# Substitutions in a nanobody modelled against a BolA-like protein

The target is a BolA-like protein from Ustilaginomycotina.

Target sequence: MSVEESIRAKLTGEFSPAHLFIRNDSSKHAHHAAMVAQGGGNGETHFFVELVSDAFAGKTHIARHRAVNALLAPEFERGLHALSLRLKTPAEVAKEQQGCCSSQA

Starting nanobody, numbered sequentially along the chain: QVQLVESGGGLVQAGGSLRLSCAASERISSFAFLGWFRQAPGKEREFVAAILYSEDSTDYADSVKGRFTISRDNNKNTISLQMNSLKPEDTAVYYCAATRNEGLFLKPSGYDHWGQGTQVTVSS

Predicted starting complex, target first:
């Protein structure tokens, strides 16, 4: 199972997302010596993840990051190097469509 | 070549307080997470506290919740750790750390930049 497939399966199972988007950003970082030395982890070292789920309701942003970090910790042992995360509820996404400020707690 | 410099460590009696500070050579707003780790003799480096900079949102290890407070100061370009009700088991070298990686803020391996550490010793 690839790193991306593992991430998708775990996030789907844990958060039952209304929306899940995963983008492999590894090619933007392939020139790093550590990535080259590991064979670029088959090009699976850097991902952007957008995850929209009601499971985040009532959680601070850092609590959402903690849940995802803990769930995906094993993938960091298998070649995953970095994540960029956008973790929202459906209500927050709807509100942002009105030009909302970035200061949501 | 980010440089982080800790200060404020020292010797304190159990029940006392210390405030650690960490100055950064780059704007702290450029990082996703900044945090504190500690390492006691014979143990692995362990998570103490982190702040998600953009949301001013904080998280703590269970062993320090309610006693320690992480904060940021944008004007001084520092983060701080207020440590209250100190116990002998809090004795360790405390490290400031920073990262742009949002995927592993609980582990030392998720942080790209480290200070040299400051010793905190709590005596009974």
């Amino acid at each position: 199972m690839s790193v991306e497939e593992s991430i998708r399966a775990k996030l789907t199972g844990e958060f039952s997302p209304a929306h899940l988007f995963i983008r492999n950003d590894s090619s933007k970082h392939a020139h790093h010596a550590a990535m080259v030395a590991q064979g670029g982890g088959n090009g699976e070292t850097h991902f952007f993840v957008e995850l929209v789920s009601d499971a985040f309701a009532g959680k601070t942003h850092i609590a959402r990051h903690r849940a995802v970090n803990a769930l995906l910790a094993p993938e960091f042992e298998r070649g995953l190097h970095a994540l960029s995360l956008r973790l929202k509820t459906p209500a927050e996404v709807a509100k942002e469509q009105q030009g909302c400020c970035s200061s949501q707690a | 070549q980010v440089q982080l410099v800790e200060s404020g460590g020292g010797l304190v009696q159990a029940g006392g307080s210390l405030r650690l500070s960490c100055a950064a050579s780059e704007r702290i707003s450029s990082f996703a997470f900044l945090g504190w780790f500690r390492q006691a003799p014979g143990k692995e480096r362990e998570f103490v506290a982190a702040i998600l900079y953009s949301e001013d949102s904080t998280d703590y290890a269970d062993s320090v919740k309610g006693r320690f407070t992480i904060s940021r100061d944008n004007n001084k370009n520092t983060i701080s750790l207020q440590m209250n009700s100190l116990k002998p088991e809090d004795t360790a070298v405390y490290y400031c750390a920073a990262t742009r990686n949002e995927g592993l803020f609980l582990k030392p391996s998720g942080y790209d930049h480290w200070g040299q550490g400051t010793q905190v010793t709590v005596s009974s």

All structures and binding effects here are model predictions, and experiments might show something different.

## CDR2 and CDR3 along the target helix

Round 1 makes L52K in CDR2 and G103P in CDR3, and the variant ranks far lower than its parent, the starting sequence. In the parent, L52 rests against target H61, I62 and H65, while G103 only grazes the target. The variant cannot be placed reliably. A partly buried charge or a stiffened loop could each be responsible.

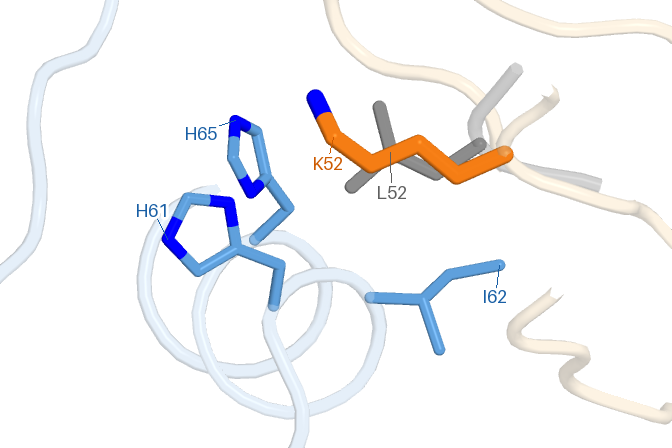
L52K beside target H61, I62 and H65, with the old side chain gray, the new one orange and target residues blue. Here and below, any dashes link polar atoms that lie close in one sampled model; the text counts only contacts that most of the models share.

With L106D in round 2, predicted binding is weaker. The CDR3 leucine lies against target R66. Aspartate could in principle pair with that arginine, but no dependable pose emerges, suggesting that nonpolar contact is more useful here than an opposite charge.

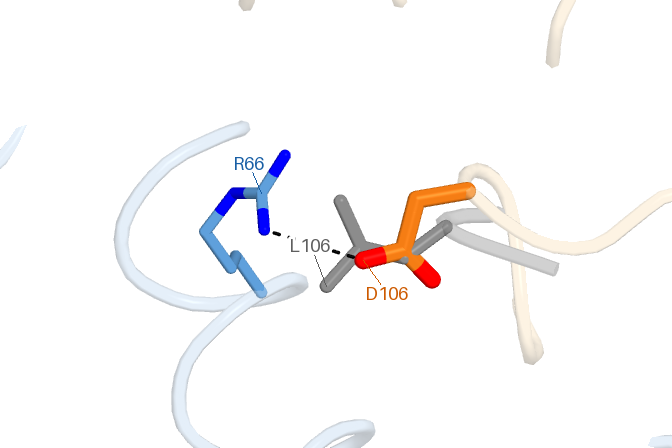
L106D next to target R66.

Round 3 combines G103N and L104G, and the predicted effect is strongly negative. Binder L104 normally touches target F76 and hydrogen bonds through its backbone to target N69. Glycine removes the side chain and may loosen the loop, though the new arrangement is uncertain and the asparagine may share the blame.

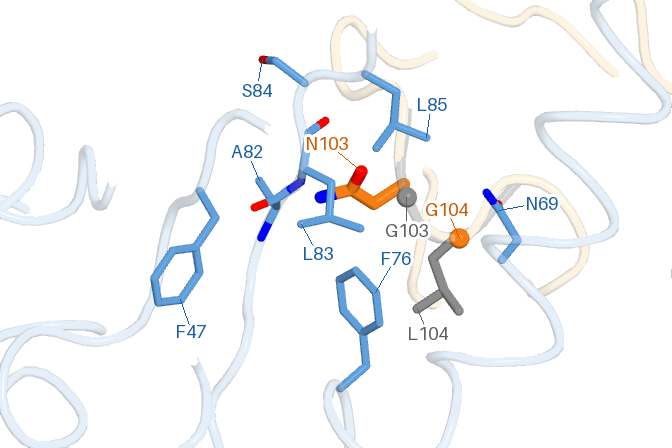
G103N and L104G overlaid on the parent pose, near target N69, F76 and A82 to L85.

L52W and E102Y, in round 4, together rank lower than the parent sequence. Binder E102 runs alongside a target strand, pairing its backbone with L83 and contacting S84 and L85. Large rings might be awkward there or at L52's site on the helix, but the model settles on no pose that would tell us which.

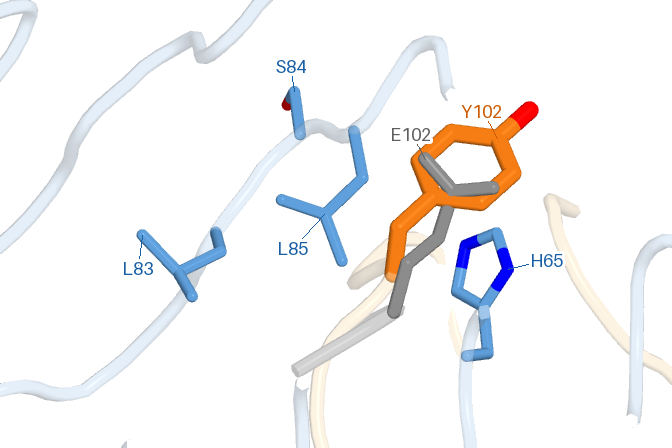
E102Y among target H65, L83, S84 and L85.

Round 5 tests L52N alone, which is expected to reduce affinity sharply. Asparagine is about the size of leucine but polar, and the complex becomes poorly defined. I infer that the patch formed by target H61, I62 and H65 prefers a nonpolar partner at this position.

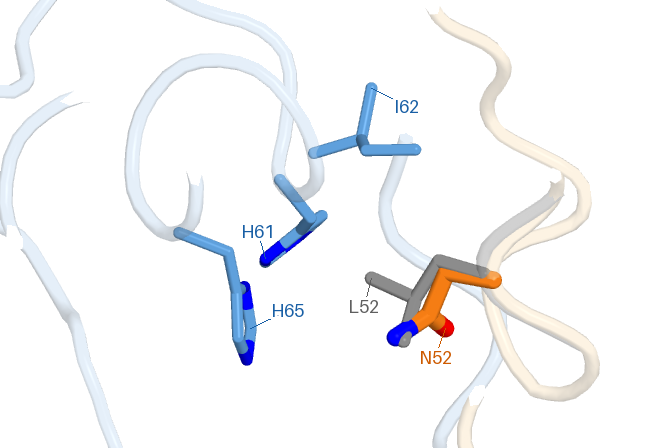
L52N overlaid on the parent pose, with target H61, I62 and H65.

In round 6, G103S weakens predicted binding. The glycine sits at the edge of contact with target N69, F76 and L83. A small hydroxyl group probably gains little in these largely hydrophobic surroundings, although there is no trustworthy structure to check.

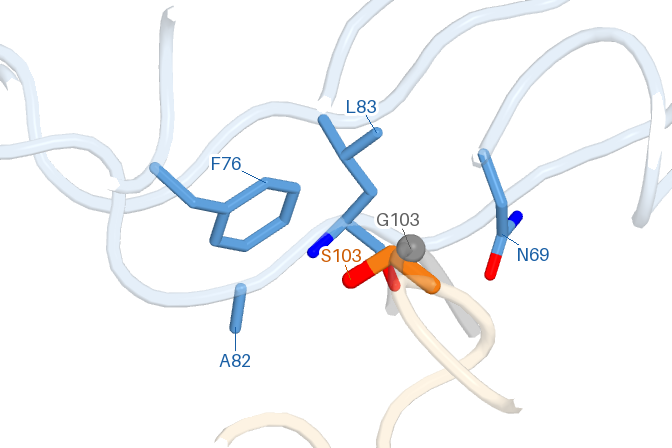
G103S overlaid on the parent pose, near target N69, F76, A82 and L83.

Round 7 introduces A50F and L104F, and the design ranks far lower. In the parent, CDR2's A50 just brushes target I62, and L104 meets target F76. Either ring could crowd its site, but the variant's placement is too uncertain to say.

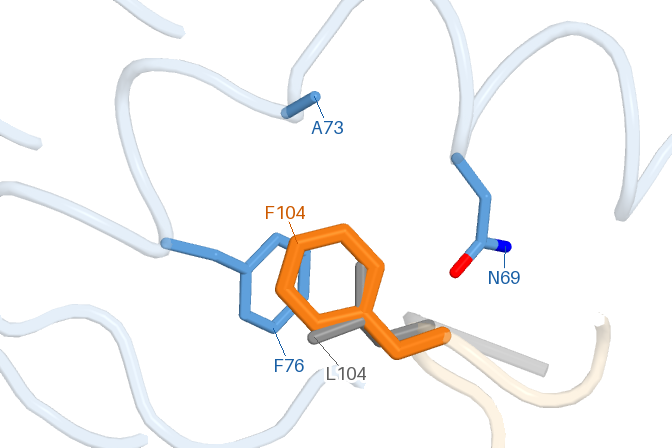
L104F beside target N69, A73 and F76.

## The start of the helix and the strand edge

Round 8 pairs E55H with E102M, and predicted binding is much stronger. Binder H55 contacts target H61, as the glutamate did. M102 keeps the backbone hydrogen bonds to target N69 and L83 and the packing against S84 and L85, while giving up a hydrogen bond to the L85 backbone and gaining contact with target H65.

A flexible nonpolar side chain plausibly suits this space between helix and strand, and shedding negative charge may also help. Neither substitution can be credited alone, and both enter the new parent sequence.

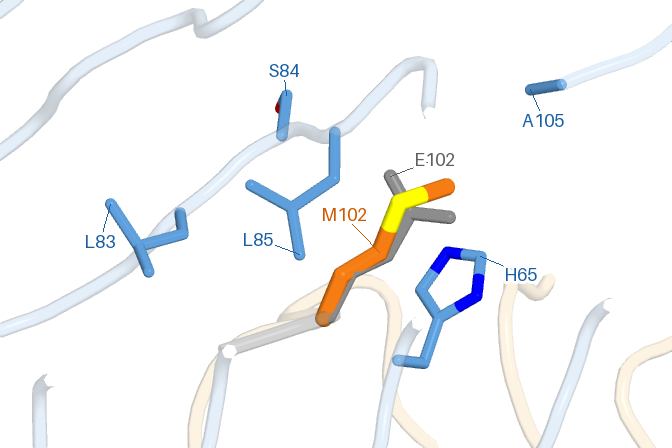
E102M with target H65, L83, S84 and L85.

N101V, in round 9, has a large negative predicted effect. The asparagine hydrogen bonds to the backbone of target H81 and L83, which a valine side chain cannot do, and V101 touches target S84 instead. Binder M102 also loses its backbone bonds to target N69 and L83 and pairs with L85, as though the loop has slipped along the strand. Gains elsewhere, including a hydrogen bond from binder H55 to target H61, evidently do not compensate.

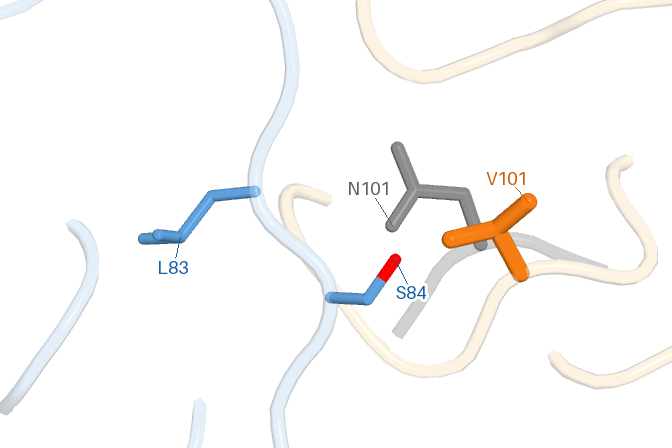
N101V near target L83 and S84, with the parent overlaid on the new pose.

## CDR1 and CDR2 around target I62

In round 10, L52I with S54H ranks far below the parent sequence. Binder S54 has no persistent target contact, whereas L52 sits on target H61, I62 and H65. Isoleucine's branching near the backbone may fit poorly, but no reliable complex is predicted, and the histidine could matter too.

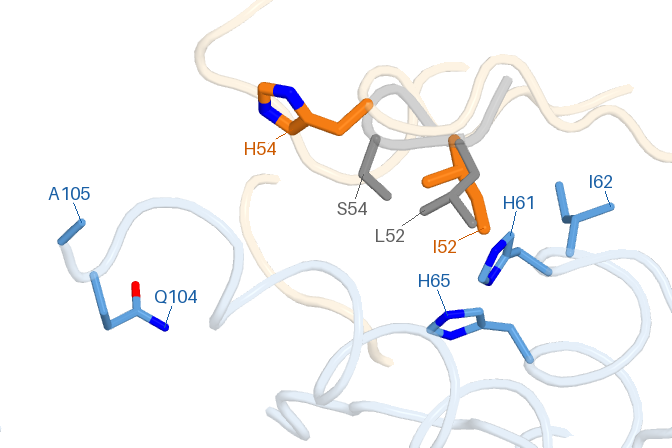
L52I and S54H, with target residues including H61, I62 and H65.

Round 11 makes F33L in CDR1, and predicted binding is much weaker. The phenylalanine covers target I62 and H65, and with leucine the binding mode is unresolved. Since both residues are hydrophobic, the ring's breadth or flatness is probably what counts.

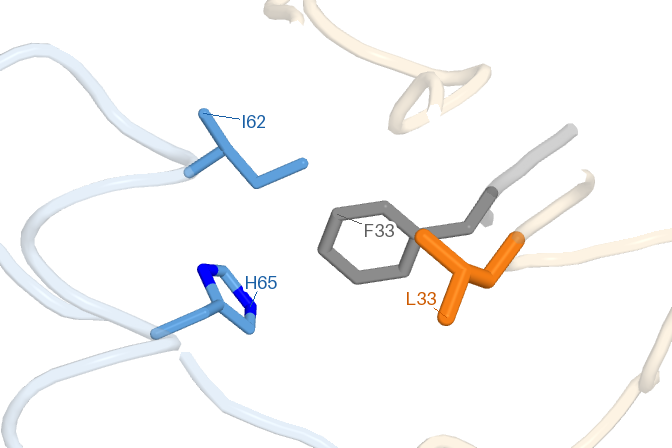
F33L against target I62 and H65.

## CDR3 around target N69 and F76

L104A, in round 12, is expected to reduce affinity greatly. Alanine retains the backbone hydrogen bond to target N69 but cannot reach F76, and the binder's neighbouring F105 loses both its hydrogen bond and its packing with N69. The leucine therefore seems to position the loop as well as supply its own contact.

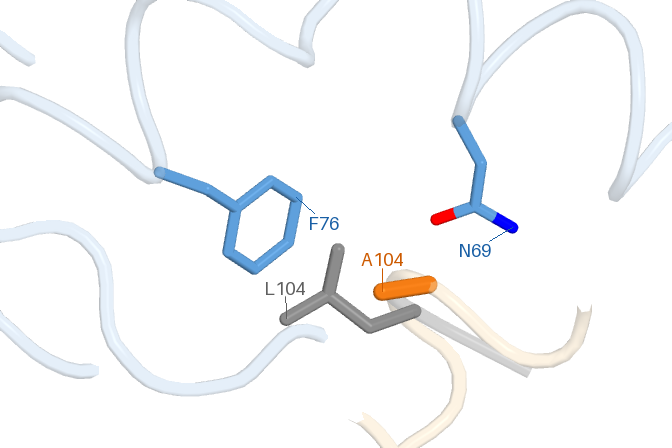
L104A near target N69 and F76.

Round 13 tries G103V, which ranks far lower. Where glycine skims target N69, F76 and L83, valine yields no credible pose. Hydrophobicity alone is apparently insufficient, perhaps because a short, branched side chain constrains the loop without reaching much surface.

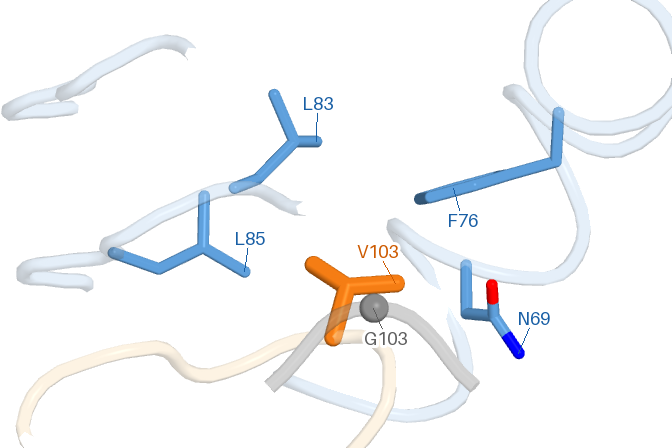
G103V among target N69, F76, L83 and L85.

For L104T with L106I, in round 14, the predicted effect is strongly negative. T104 keeps the backbone bond to target N69 but loses F76, and I106 scarcely reaches target R66. Further away, binder N101 loses its bonds to the target backbone and L52 loses target H65. The side chains' altered shapes may shift how the whole nanobody sits.

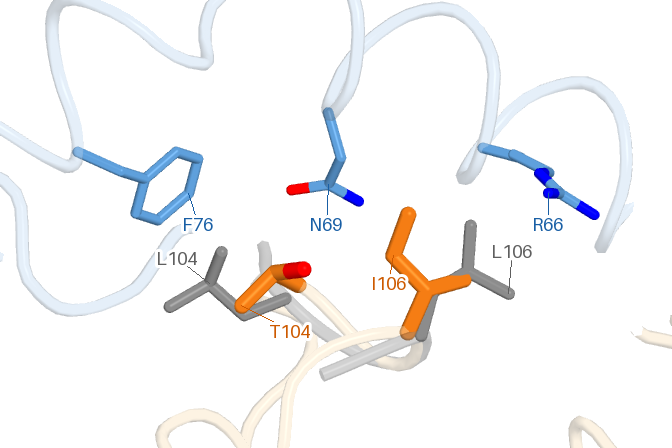
L104T and L106I beside target R66, N69 and F76.

## CDR2 and the backbone of the helix

Round 15 brings S57N and T58S, and the design ranks higher. S57 already contacts target I62 and hydrogen bonds to its backbone, and N57 adds a bond to the backbone of target H61. Binder position 58 stays marginal to I62, while M102 loses contact with target H65. The longer reach of the amide is the likeliest explanation, though it is not tested alone. Both substitutions are carried forward.

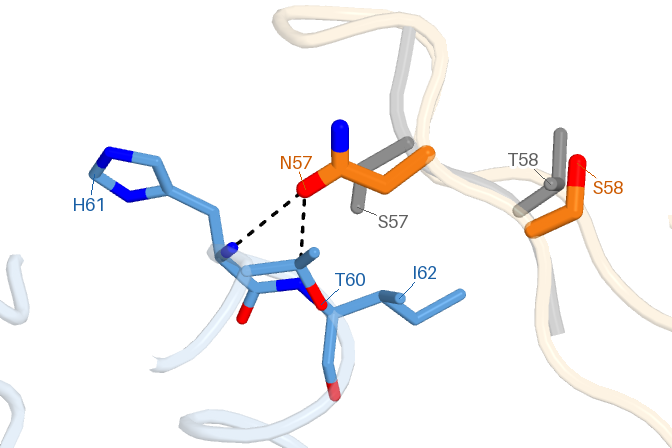
S57N and T58S near target T60, H61 and I62.

## The helix face and the adjoining loop and strand

G103F, in round 16, is expected to enhance affinity. Glycine made almost no contact, but the ring lies against target L72, A73 and F76 on the helix, L80 and H81 in the loop, and A82 and L83 on the strand. Binder M102 regains target H65, while F105 loses its backbone bond to target N69. Phenylalanine seems large enough to fill a hydrophobic hollow that serine and valine could not exploit, and it joins the parent sequence.

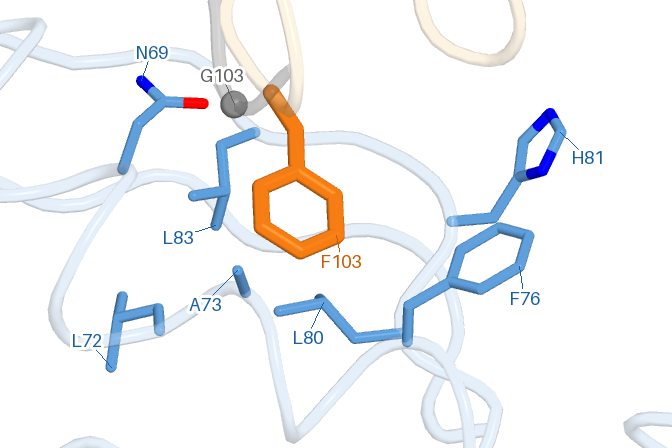
G103F among target N69, L72, A73, F76, L80, H81 and L83.

Round 17 makes L52H, and predicted binding is far weaker. In this parent the leucine touches target H61 and I62, and the histidine variant has no well-defined placement. As with asparagine, a polar group appears to be a poor replacement for leucine's close nonpolar fit.

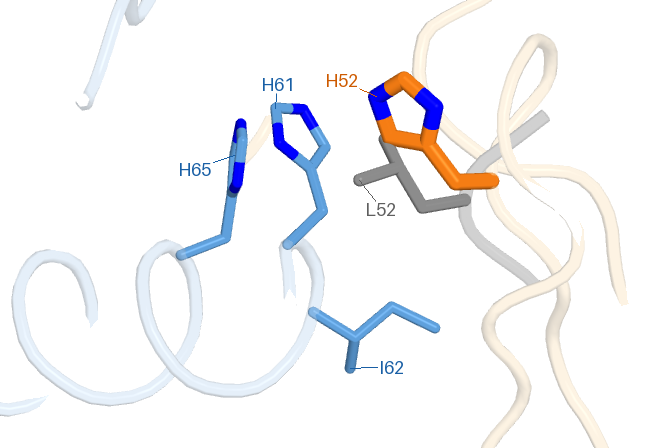
L52H beside target H61, I62 and H65.

L104M and L106W together rank lower in round 18. M104 keeps target A73 and the backbone bond to N69 but loses F76. W106 extends beyond target R66 to N69 and A70, and binder L52 regains target H65. Meanwhile, binder F103 loses target H81 and F105 loses target N69. The tryptophan's wider footprint apparently does not offset the packing lost nearby.

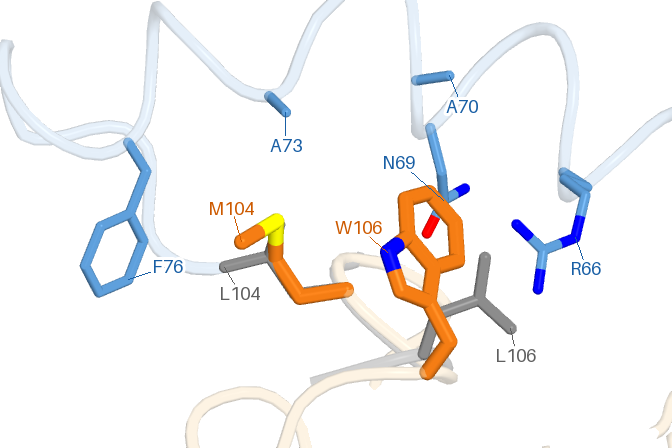
L104M and L106W along target R66, N69, A70, A73 and F76.

Round 19 combines H55S with F103L, and the predicted effect is large and negative. Both side chains shrink, one at target H61 and the other in the hollow beside target F76, and the model no longer places the nanobody with confidence. Lost packing is a reasonable guess, but the contributions cannot be separated.

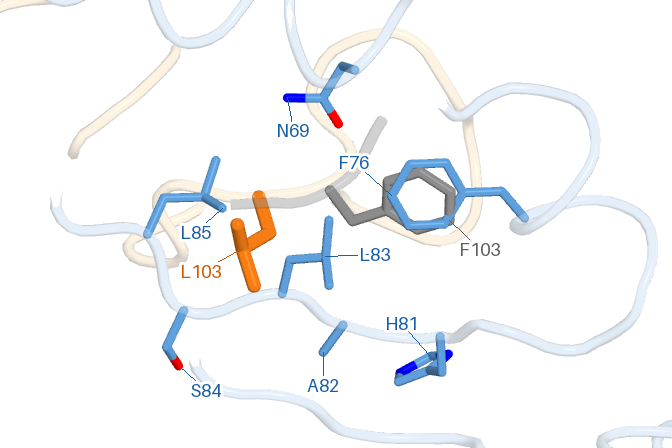
F103L near target N69, F76 and H81 to L85.

## The whole interface

The best design is the one from round 16, carrying E55H, S57N, T58S, E102M and G103F. It ranks far higher than the starting nanobody, and its interface is confidently predicted.

Final sequence: QVQLVESGGGLVQAGGSLRLSCAASERISSFAFLGWFRQAPGKEREFVAAILYSHDNSDYADSVKGRFTISRDNNKNTISLQMNSLKPEDTAVYYCAATRNMFLFLKPSGYDHWGQGTQVTVSS

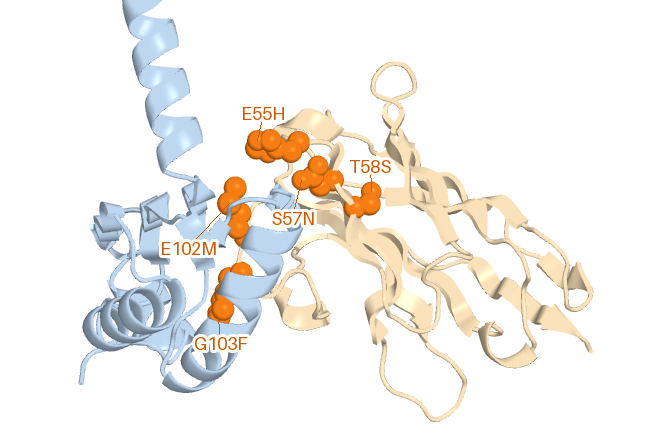
The final complex, with the target pale blue, the binder pale orange and side chains that differ from the start as orange spheres.

At the start of the target helix, around H61, I62 and H65, the predictions favor an aromatic ring at binder position 33 and leucine at 52. They also favor H55 against target H61 and an N57 amide that reaches the helix backbone, although each arrives with a second substitution. Further along, binder F105 lies on the helix and D59 forms a salt bridge with target R66, but neither is varied. Leucine at 106 supplies nonpolar contact to the same arginine.

On the strand side, the predictions favor a CDR3 that combines hydrogen bonds to the target backbone with hydrophobic packing. That means asparagine at 101, probably methionine at 102, phenylalanine at 103 to fill the hollow, and leucine at 104 to reach target F76 while its backbone bonds to N69.

They disfavor polar residues at binder position 52, a smaller aliphatic residue at 33, loss of the amide at 101, serine or valine at 103, a shortened side chain at 104 and aspartate at 106. Even exchanges between hydrophobic residues can weaken predicted binding, so shape and reach appear to matter alongside polarity.